The target was CusR, a bacterial copper resistance response regulator of the OmpR family.

Target sequence: MKILIVEDDTKTAGYLKKGLTENGFVVDLAVNGEDGVHLVRTGGYDVIVLDVMLPVRDGWSVMGDLRHQGITTPVLFLTARDSVLDRVKGLELGADDYLVKPFAFAELLARVRTILRRGPARQSSLLKIADLELDLHRHRAVRAGHVLDLTPKEFQLLSLLLRRTGEVLSRTLIAEQIWDVNFDSDSNVVEVHMRRLRGKIDDPFEKKLIHTIRGMGYVLDQRT

Starting minibinder sequence: SRDNDRILRRAARLLRRFSREGDAYKARLAIGLIIEHIRKNDMPVEFQFLDPEGRHFSLRVRLEPDEDDDDEDLDENGIYTVDERLPPAQ

Backbone model:
Amino acid sequence: MKILIVEDDTKTAGYLKKGLTENGFVVDLAVNGEDGVHLVRTGGYDVIVLDVMLPVRDGWSVMGDLRHQGITTPVLFLTARDSVLDRVKGLELGADDYLVKPFAFAELLARVRTILRRGPARQSSLLKIADLELDLHRHRAVRAGHVLDLTPKEFQLLSLLLRRTGEVLSRTLIAEQIWDVNFDSDSNVVEVHMRRLRGKIDDPFEKKLIHTIRGMGYVLDQRT
Amino acid sequence: SRDNDRILRRAARLLRRFSREGDAYKARLAIGLIIEHIRKNDMPVEFQFLDPEGRHFSLRVRLEPDEDDDDEDLDENGIYTVDERLPPAQ
């Protein structure tokens, strides 16, 4: 799941990015409304967290522009305290929820998860293979009825493997998708995380779902 | 003021729209805004939702200073002012 934060206060943006990344999201930042509109058009986001109070081009203008362009990506507004008018305006413009400053990170996380649970694209976010189930909205993984304790990176890796079930994924592709970098010859981050993920989803269980295809990469597949 | 009445009407239109669209979550957001606006501006407004299946859902937003209003709150009878955390997804 990929989130765009549009917030000009770099301290606030950094705080939110850290918290959401720790909770299994890929997070991009835009420090102004123009960069925000550009990134939404090119980035394929599942939720936009949009501050109303942006310099030069405010969040109302950004919201209006996105909807005018036919972009239906869900929007969570961050709005000023004691502004019922602003919240009415945001909902009229097509926002999906709002959050009043100041807020605790847990409040933002809960609203993001609620938004992700409600959409038609989000209805297909329950991924399954054999006795493994992954709920992308709840950030929950279950294997053979046992809740798995996955780190954010392990969850992201499992999500990628499940979305591309049966497809052999190269280590380079995995590194680009999960770590958003172009790794080459000396990176072992994929191998380390794959081993940790296997230790949680495969090693305790008789049927193995993650397979190494020597010289090619990894595949999540149900083998007879 | 007159602006307060306009804000209330706009929120009520949102409630009607979201209800027509079957978006229970956004409808609850609109209800929450109506309640908050009424409370902040001490406006005497009362809404009732009647469920034809024999359940009563009432939104009674009335700020009346009575001697024992703490125990006369009817929230246990179907006023869901605090039950907006998990609307059904549709």

All structures and outcomes here came from computed predictions, and none from measurement.

Trial 1 combined R10Q and L14Y, and gave a large predicted loss. In the parent sequence (the best design so far), binder Arg10 formed a salt bridge with target Glu92 and touched Val88, while Leu14, also on the first helix, lay against target Val88, Leu91 and Glu92. The variant could not be placed reliably on the target. Losing the charge or crowding the patch with a tyrosine ring could each have been responsible.

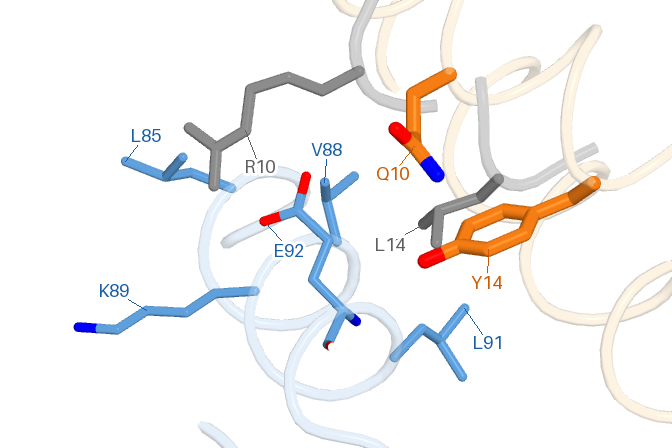
R10Q and L14Y overlaid on the parent pose near target Val88, Leu91 and Glu92, with old side chains in gray, new ones in orange and target residues in blue. Throughout, dashed lines are the polar contacts of just the one model drawn; a bond that most other predictions lack is treated as absent in the text.

With F18L and R28Y, the trial 2 variant was expected to be a much weaker binder. Binder Phe18, on the first helix, had rested on target Leu91, whereas Arg28, on the second, had no consistent partner. No dependable complex emerged. Leucine may have covered Leu91 less well than the ring did, although the mutations were not tested separately.

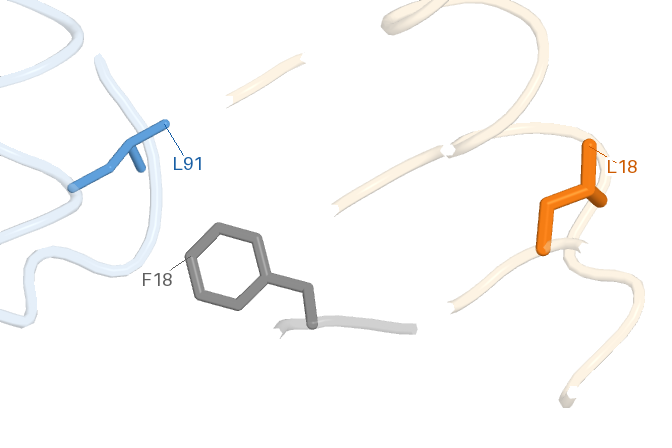
F18L overlaid on the parent pose beside target Leu91.

Trial 3 introduced D3E and I79T for a predicted gain. Binder Asp3, early in the first helix, had made no lasting contact, and the longer glutamate just grazed target Leu85. Position 79, in the third strand, stayed out of the interface. So faint a contact hardly explained the gain. Both mutations were carried forward.

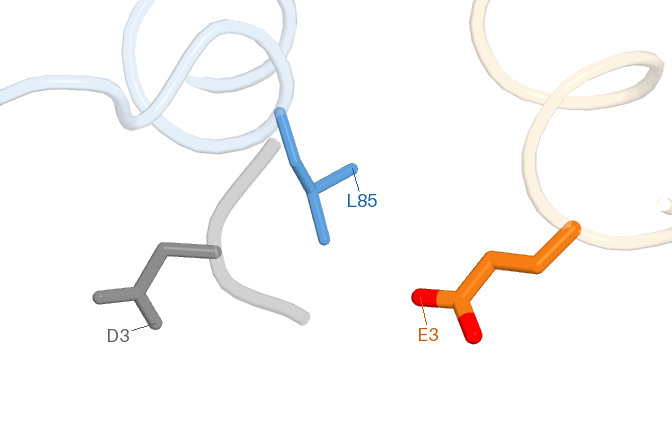
D3E beside target Leu85, with the previous binder overlaid on the new pose.

F47S and E53R, in trial 4, produced a large predicted gain, and both entered the parent sequence. Neither binder position, in the first strand and a loop respectively, held a steady target contact before or after, so direct contacts did not account for the result. The binder did shift on the target, suggesting an indirect effect of one or both mutations.

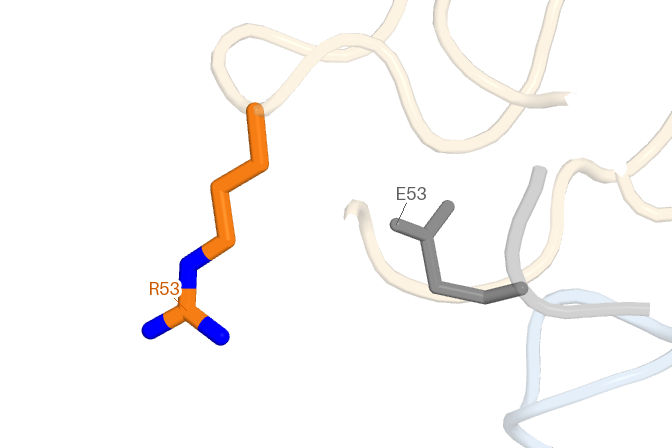
E53R, with the previous binder overlaid on the new pose and no target residue near enough to draw.

Trial 5 paired R20H with K26W and was expected to yield a far weaker binder. Lys26, on the binder's second helix, had lain against target Asp96, forming a salt bridge with it and a hydrogen bond to the Ala95 backbone. Binder Arg20 had no regular contact. The variant's placement was uncertain, but replacing a flexible cation with a bulky neutral ring probably suited this acidic spot poorly.

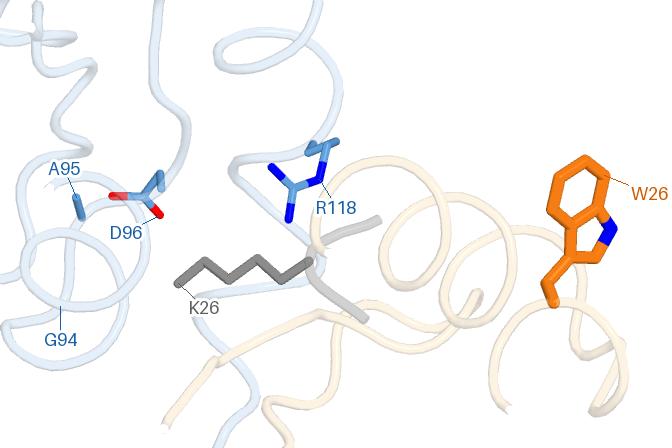
K26W overlaid on the parent pose near target Gly94, Ala95, Asp96 and Arg118.

In trial 6, L33Y and R85I led to a large predicted loss. Binder Leu33, on the second helix, had nestled among target Val84, Arg87, Val88 and Tyr98, while binder Arg85, in the third strand, had no stable partner. The variant had no reliable binding mode. Tyrosine may have been too large for the space that leucine filled.

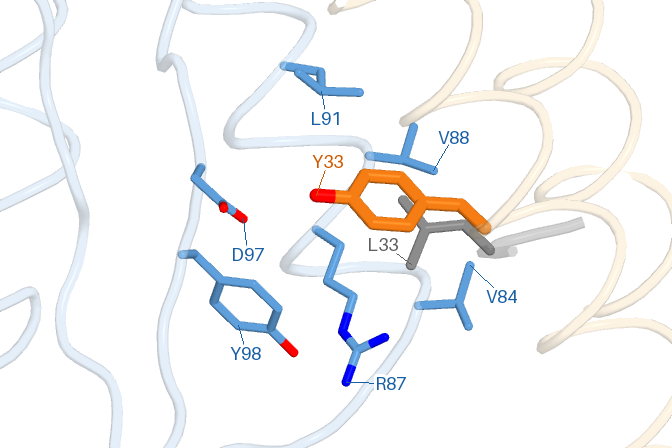
L33Y among target Val84, Arg87, Val88 and Tyr98.

Trial 7 tested R20Y with R85N, and the predicted loss was again large. Neither binder arginine had engaged the target steadily, and the variant could not be positioned with confidence, leaving the result unexplained by contacts. Effects on the binder's fold or overall charge were possible.

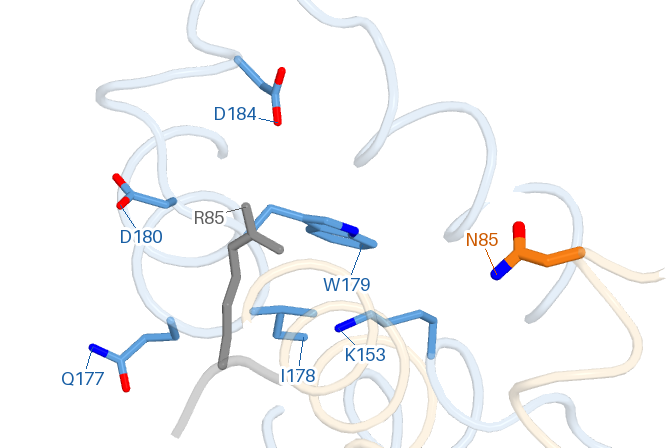
R85N overlaid on the parent pose, with target Lys153, Trp179, Asp180 and Asp184.

The trial 8 variant, carrying L14R and L33Y, was expected to be a much weaker binder. The two binder leucines had met target Val88 from different helices, and the variant found no convincing arrangement. A charged side chain and a larger ring plausibly disrupted this shared nonpolar patch, though their separate costs remained unknown.

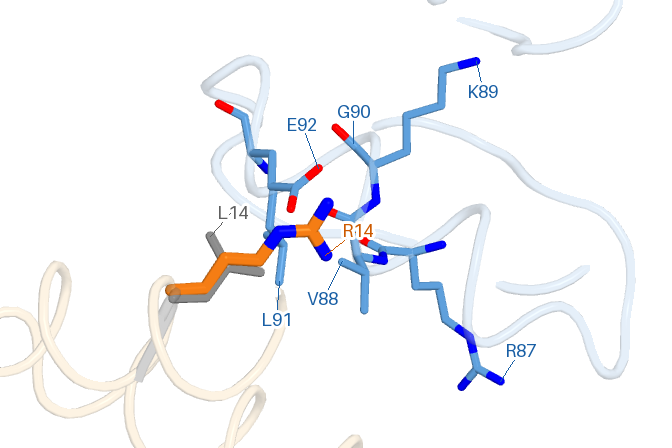
L14R overlaid on the parent pose near target Val88, Leu91 and Glu92.

L33D and F49L gave a predicted loss in trial 9. Binder Asp33 formed a salt bridge with target Arg87 and a hydrogen bond to Tyr98, but gave up leucine's packing against these residues, Val84 and Val88. Elsewhere, binder Lys26 lost its salt bridge to target Asp96, and binder Lys40 was no longer near target Arg87. Position 49, in the first strand, remained uninvolved. The new polar bonds apparently did not repay the lost hydrophobic contact.

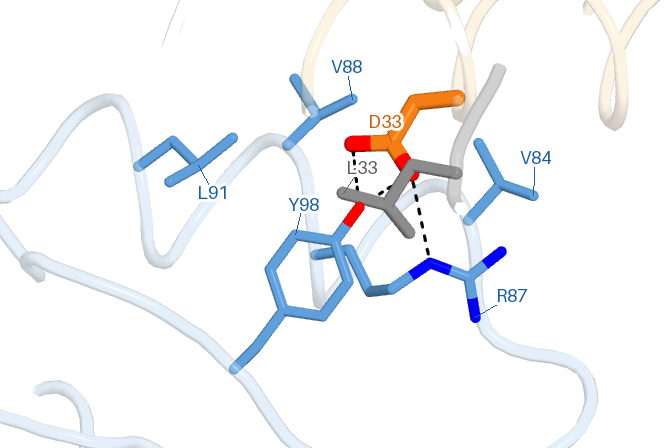
L33D among target Val84, Arg87, Val88 and Tyr98.

Trial 10 brought together I7T and R85P, with a large predicted loss. Ile7, on the binder's first helix, had leaned on target Leu85, while binder Arg85 had no persistent contact. The modelled complex was too uncertain to interpret. Threonine could have weakened a nonpolar contact, or proline could have disturbed the strand, and this trial alone could not distinguish the two.

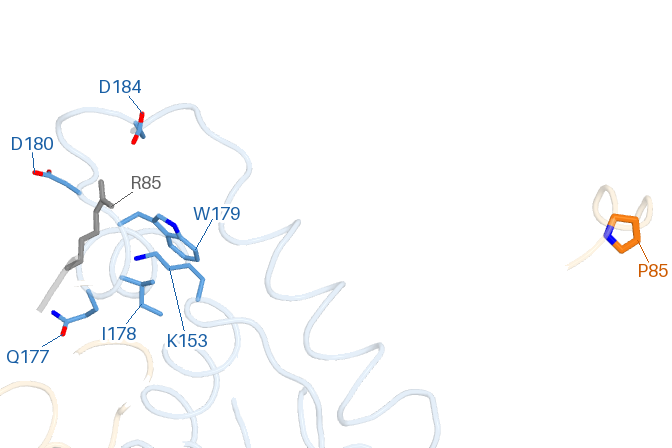
R85P overlaid on the parent pose, with target Lys153, Trp179, Asp180 and Asp184.

I7V and E21V left predicted binding essentially unchanged in trial 11, and were not kept. Binder Val7 preserved the contact with target Leu85, and position 21, later in the same helix, stayed outside the interface. A slightly smaller side chain seemed acceptable at position 7 provided it remained nonpolar.

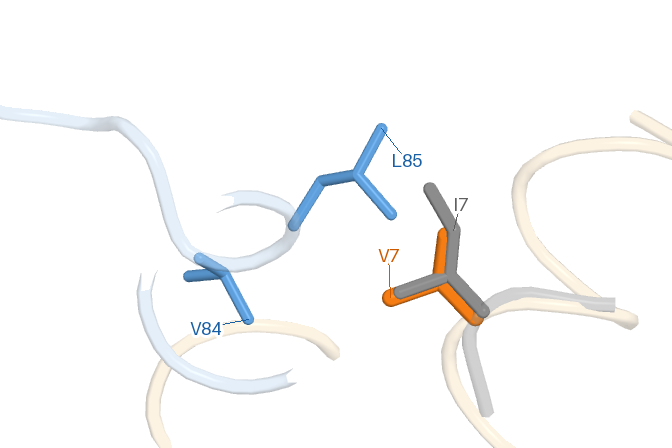
I7V beside target Val84 and Leu85.

Trial 12, with L33V and P87N, was expected to give a weaker binder. Binder Val33 still touched target Arg87 but no longer reached Val84, Val88 or Tyr98. The binder's own position 87, in a loop, had no steady contact in either form. Valine was probably too short, suggesting that position 33 needed reach as well as hydrophobicity.

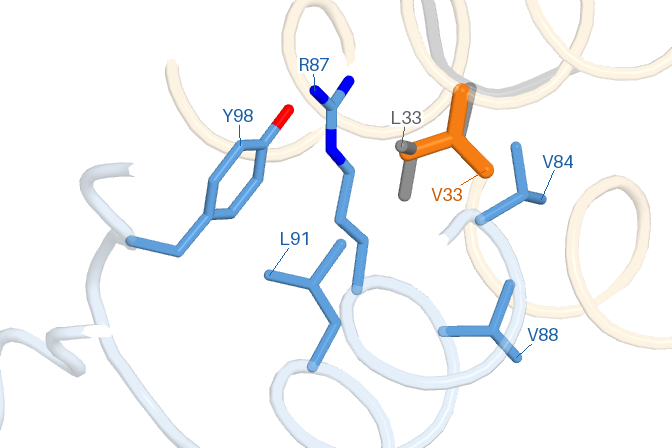
L33V with target Val84, Arg87, Val88 and Tyr98.

In trial 13, H37N and R85P made no appreciable predicted difference, so the parent sequence stood. Asn37, on the binder's second helix, sat against target Val84 as histidine had, and binder Pro85 made no regular contact. Because proline was tolerated here, I7T became the likelier cause of the loss in trial 10.

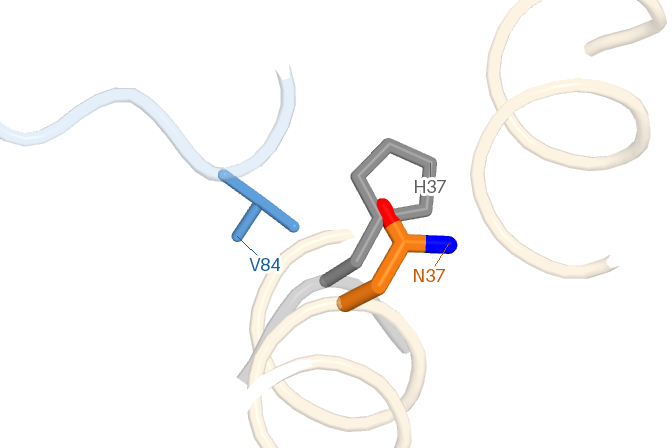
H37N beside target Val84.

L14K and P87V followed in trial 14, and the predicted loss was large. Binder Leu14 had covered target Val88, Leu91 and Glu92, whereas binder Pro87 had lain outside the interface. No trustworthy complex was obtained. Tyrosine, arginine and lysine at position 14 had now all accompanied large losses, pointing to a need for a compact nonpolar residue, although each came with a second mutation.

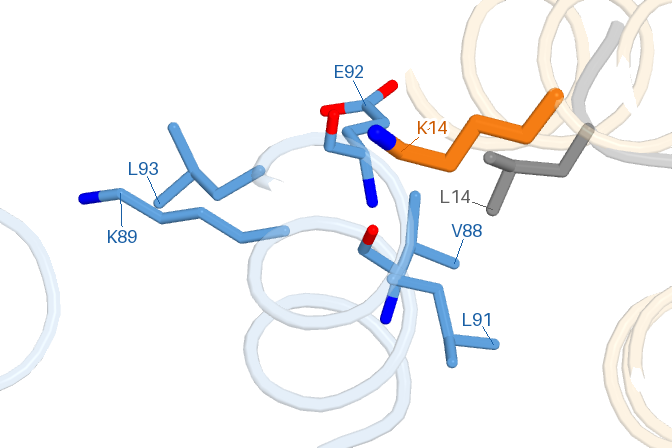
L14K overlaid on the parent pose near target Val88, Leu91 and Glu92.

The trial 15 variant, R2S with K40E, was expected to bind about as well as the parent sequence and was not adopted. Binder Lys40, on the second helix, had formed a salt bridge with target Asp82 while sitting near the like-charged Arg87. Glu40 only brushed target Val84, and binder Glu36 was no longer close to target Asp82. Position 2 had no lasting contact either way. The lost attraction and relieved repulsions may have cancelled out.

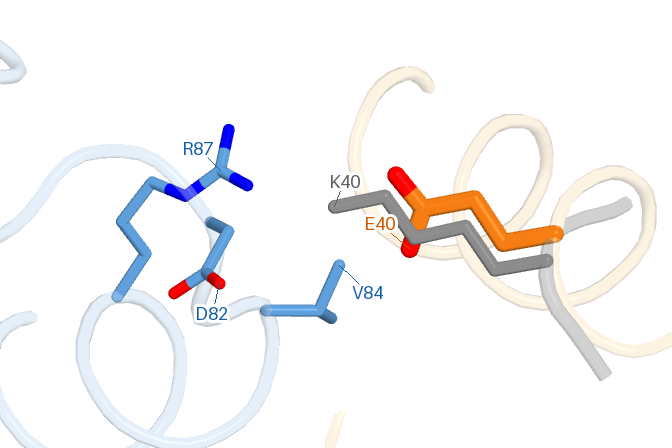
K40E with target Asp82, Val84 and Arg87.

Trial 16 combined R10H and R17E, resulting in a large predicted loss. On the binder's first helix, Arg10 had made a salt bridge with target Glu92, and Arg17 had hydrogen bonded to the backbone of target Leu91. The variant's position was unresolved. Histidine, shorter and mostly neutral, would be a poor partner for Glu92, and glutamate could not donate the hydrogen bond, so either mutation may have mattered.

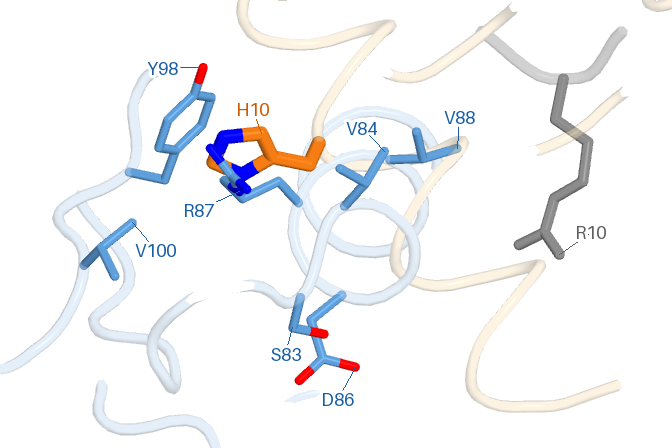
R10H overlaid on the parent pose, with target Val84, Arg87, Val88 and Tyr98.

With E36Q and L86E, trial 17 was expected to produce a weaker binder. Glu36, on the binder's second helix, had touched target Val84 and formed a salt bridge with Arg87. Glutamine kept the Val84 contact but offered Arg87 only a hydrogen bond. The binder also shifted, and its Lys40 no longer lay near target Arg87, while loop position 86 stayed disengaged. Losing the charge pair was a plausible cause, though it was not isolated.

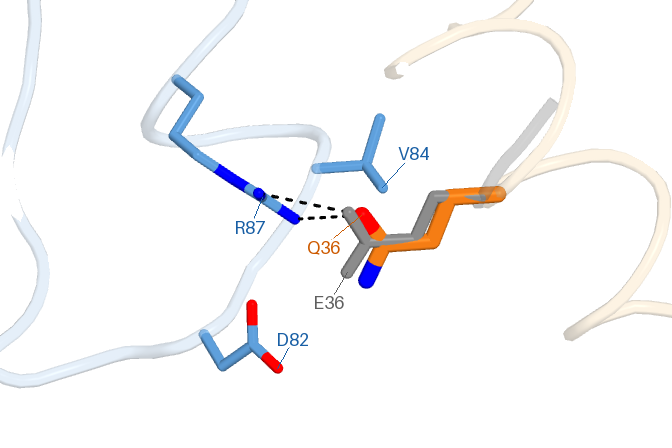
E36Q with target Asp82, Val84 and Arg87.

Trial 18 paired I7T with F49Y and returned a large predicted loss. Binder Ile7 had contacted target Leu85, binder Phe49 had no steady partner, and the variant could not be reliably placed. Threonine at position 7 had now accompanied a large loss twice, while the similarly sized valine was tolerated, which implicated its polar hydroxyl group.

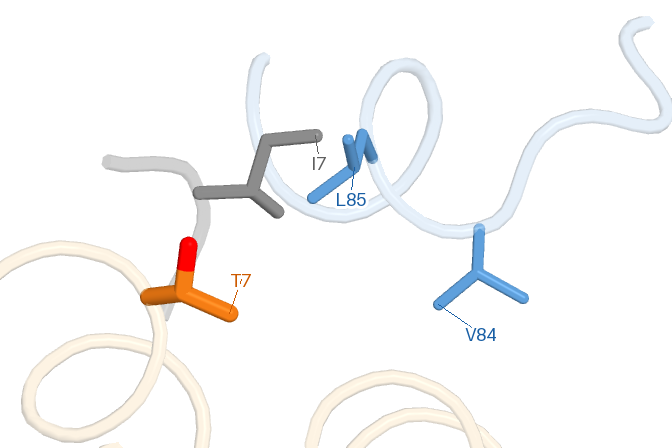
I7T beside target Val84 and Leu85.

The best design overall was the trial 4 variant, which carried D3E, F47S, E53R and I79T. It had a confidently modelled interface and was expected to be a much stronger binder than the starting sequence.

Final sequence: SRENDRILRRAARLLRRFSREGDAYKARLAIGLIIEHIRKNDMPVESQFLDPRGRHFSLRVRLEPDEDDDDEDLDENGTYTVDERLPPAQ

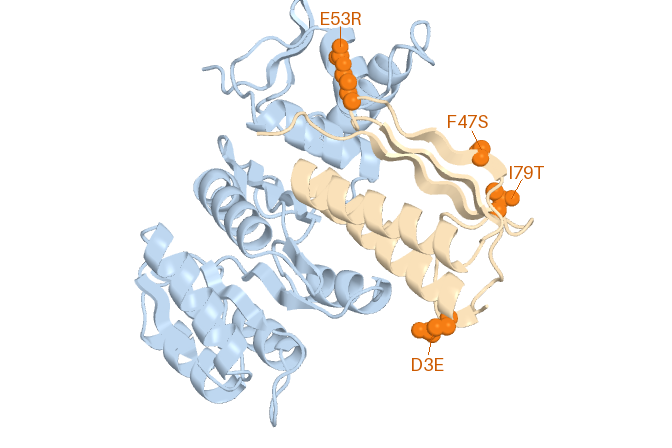
The final complex, with the target in pale blue, the binder in pale orange and side chains that differ from the start as orange spheres.

The predictions favored two binder helices laying nonpolar side chains over target Val84, Leu85, Val88, Leu91 and Tyr98. This meant isoleucine or valine at binder position 7, leucine at 14 and 33, and probably phenylalanine at 18, alongside Leu29, which was never varied.

Around that patch, they favored complementary charges: binder Arg10 with target Glu92, Lys26 with target Asp96, and Glu36 with target Arg87, plus a hydrogen bond from Arg17 to the target's Leu91 backbone. Binder Asp23 paired with target Arg118, and Tyr25 hydrogen bonded to target Asp97, but neither was tested. Binder positions 37 and 40 tolerated the changes tried.

The predictions argued against a polar residue at position 7, a bulky or charged one at 14, a larger, shorter or charged one at 33, and removal of the charges at 10, 26 or 36. These preferences were inferred from paired mutations. The predicted gains came from positions with little or no target contact, which favored keeping the central interface intact while varying the residues outside it.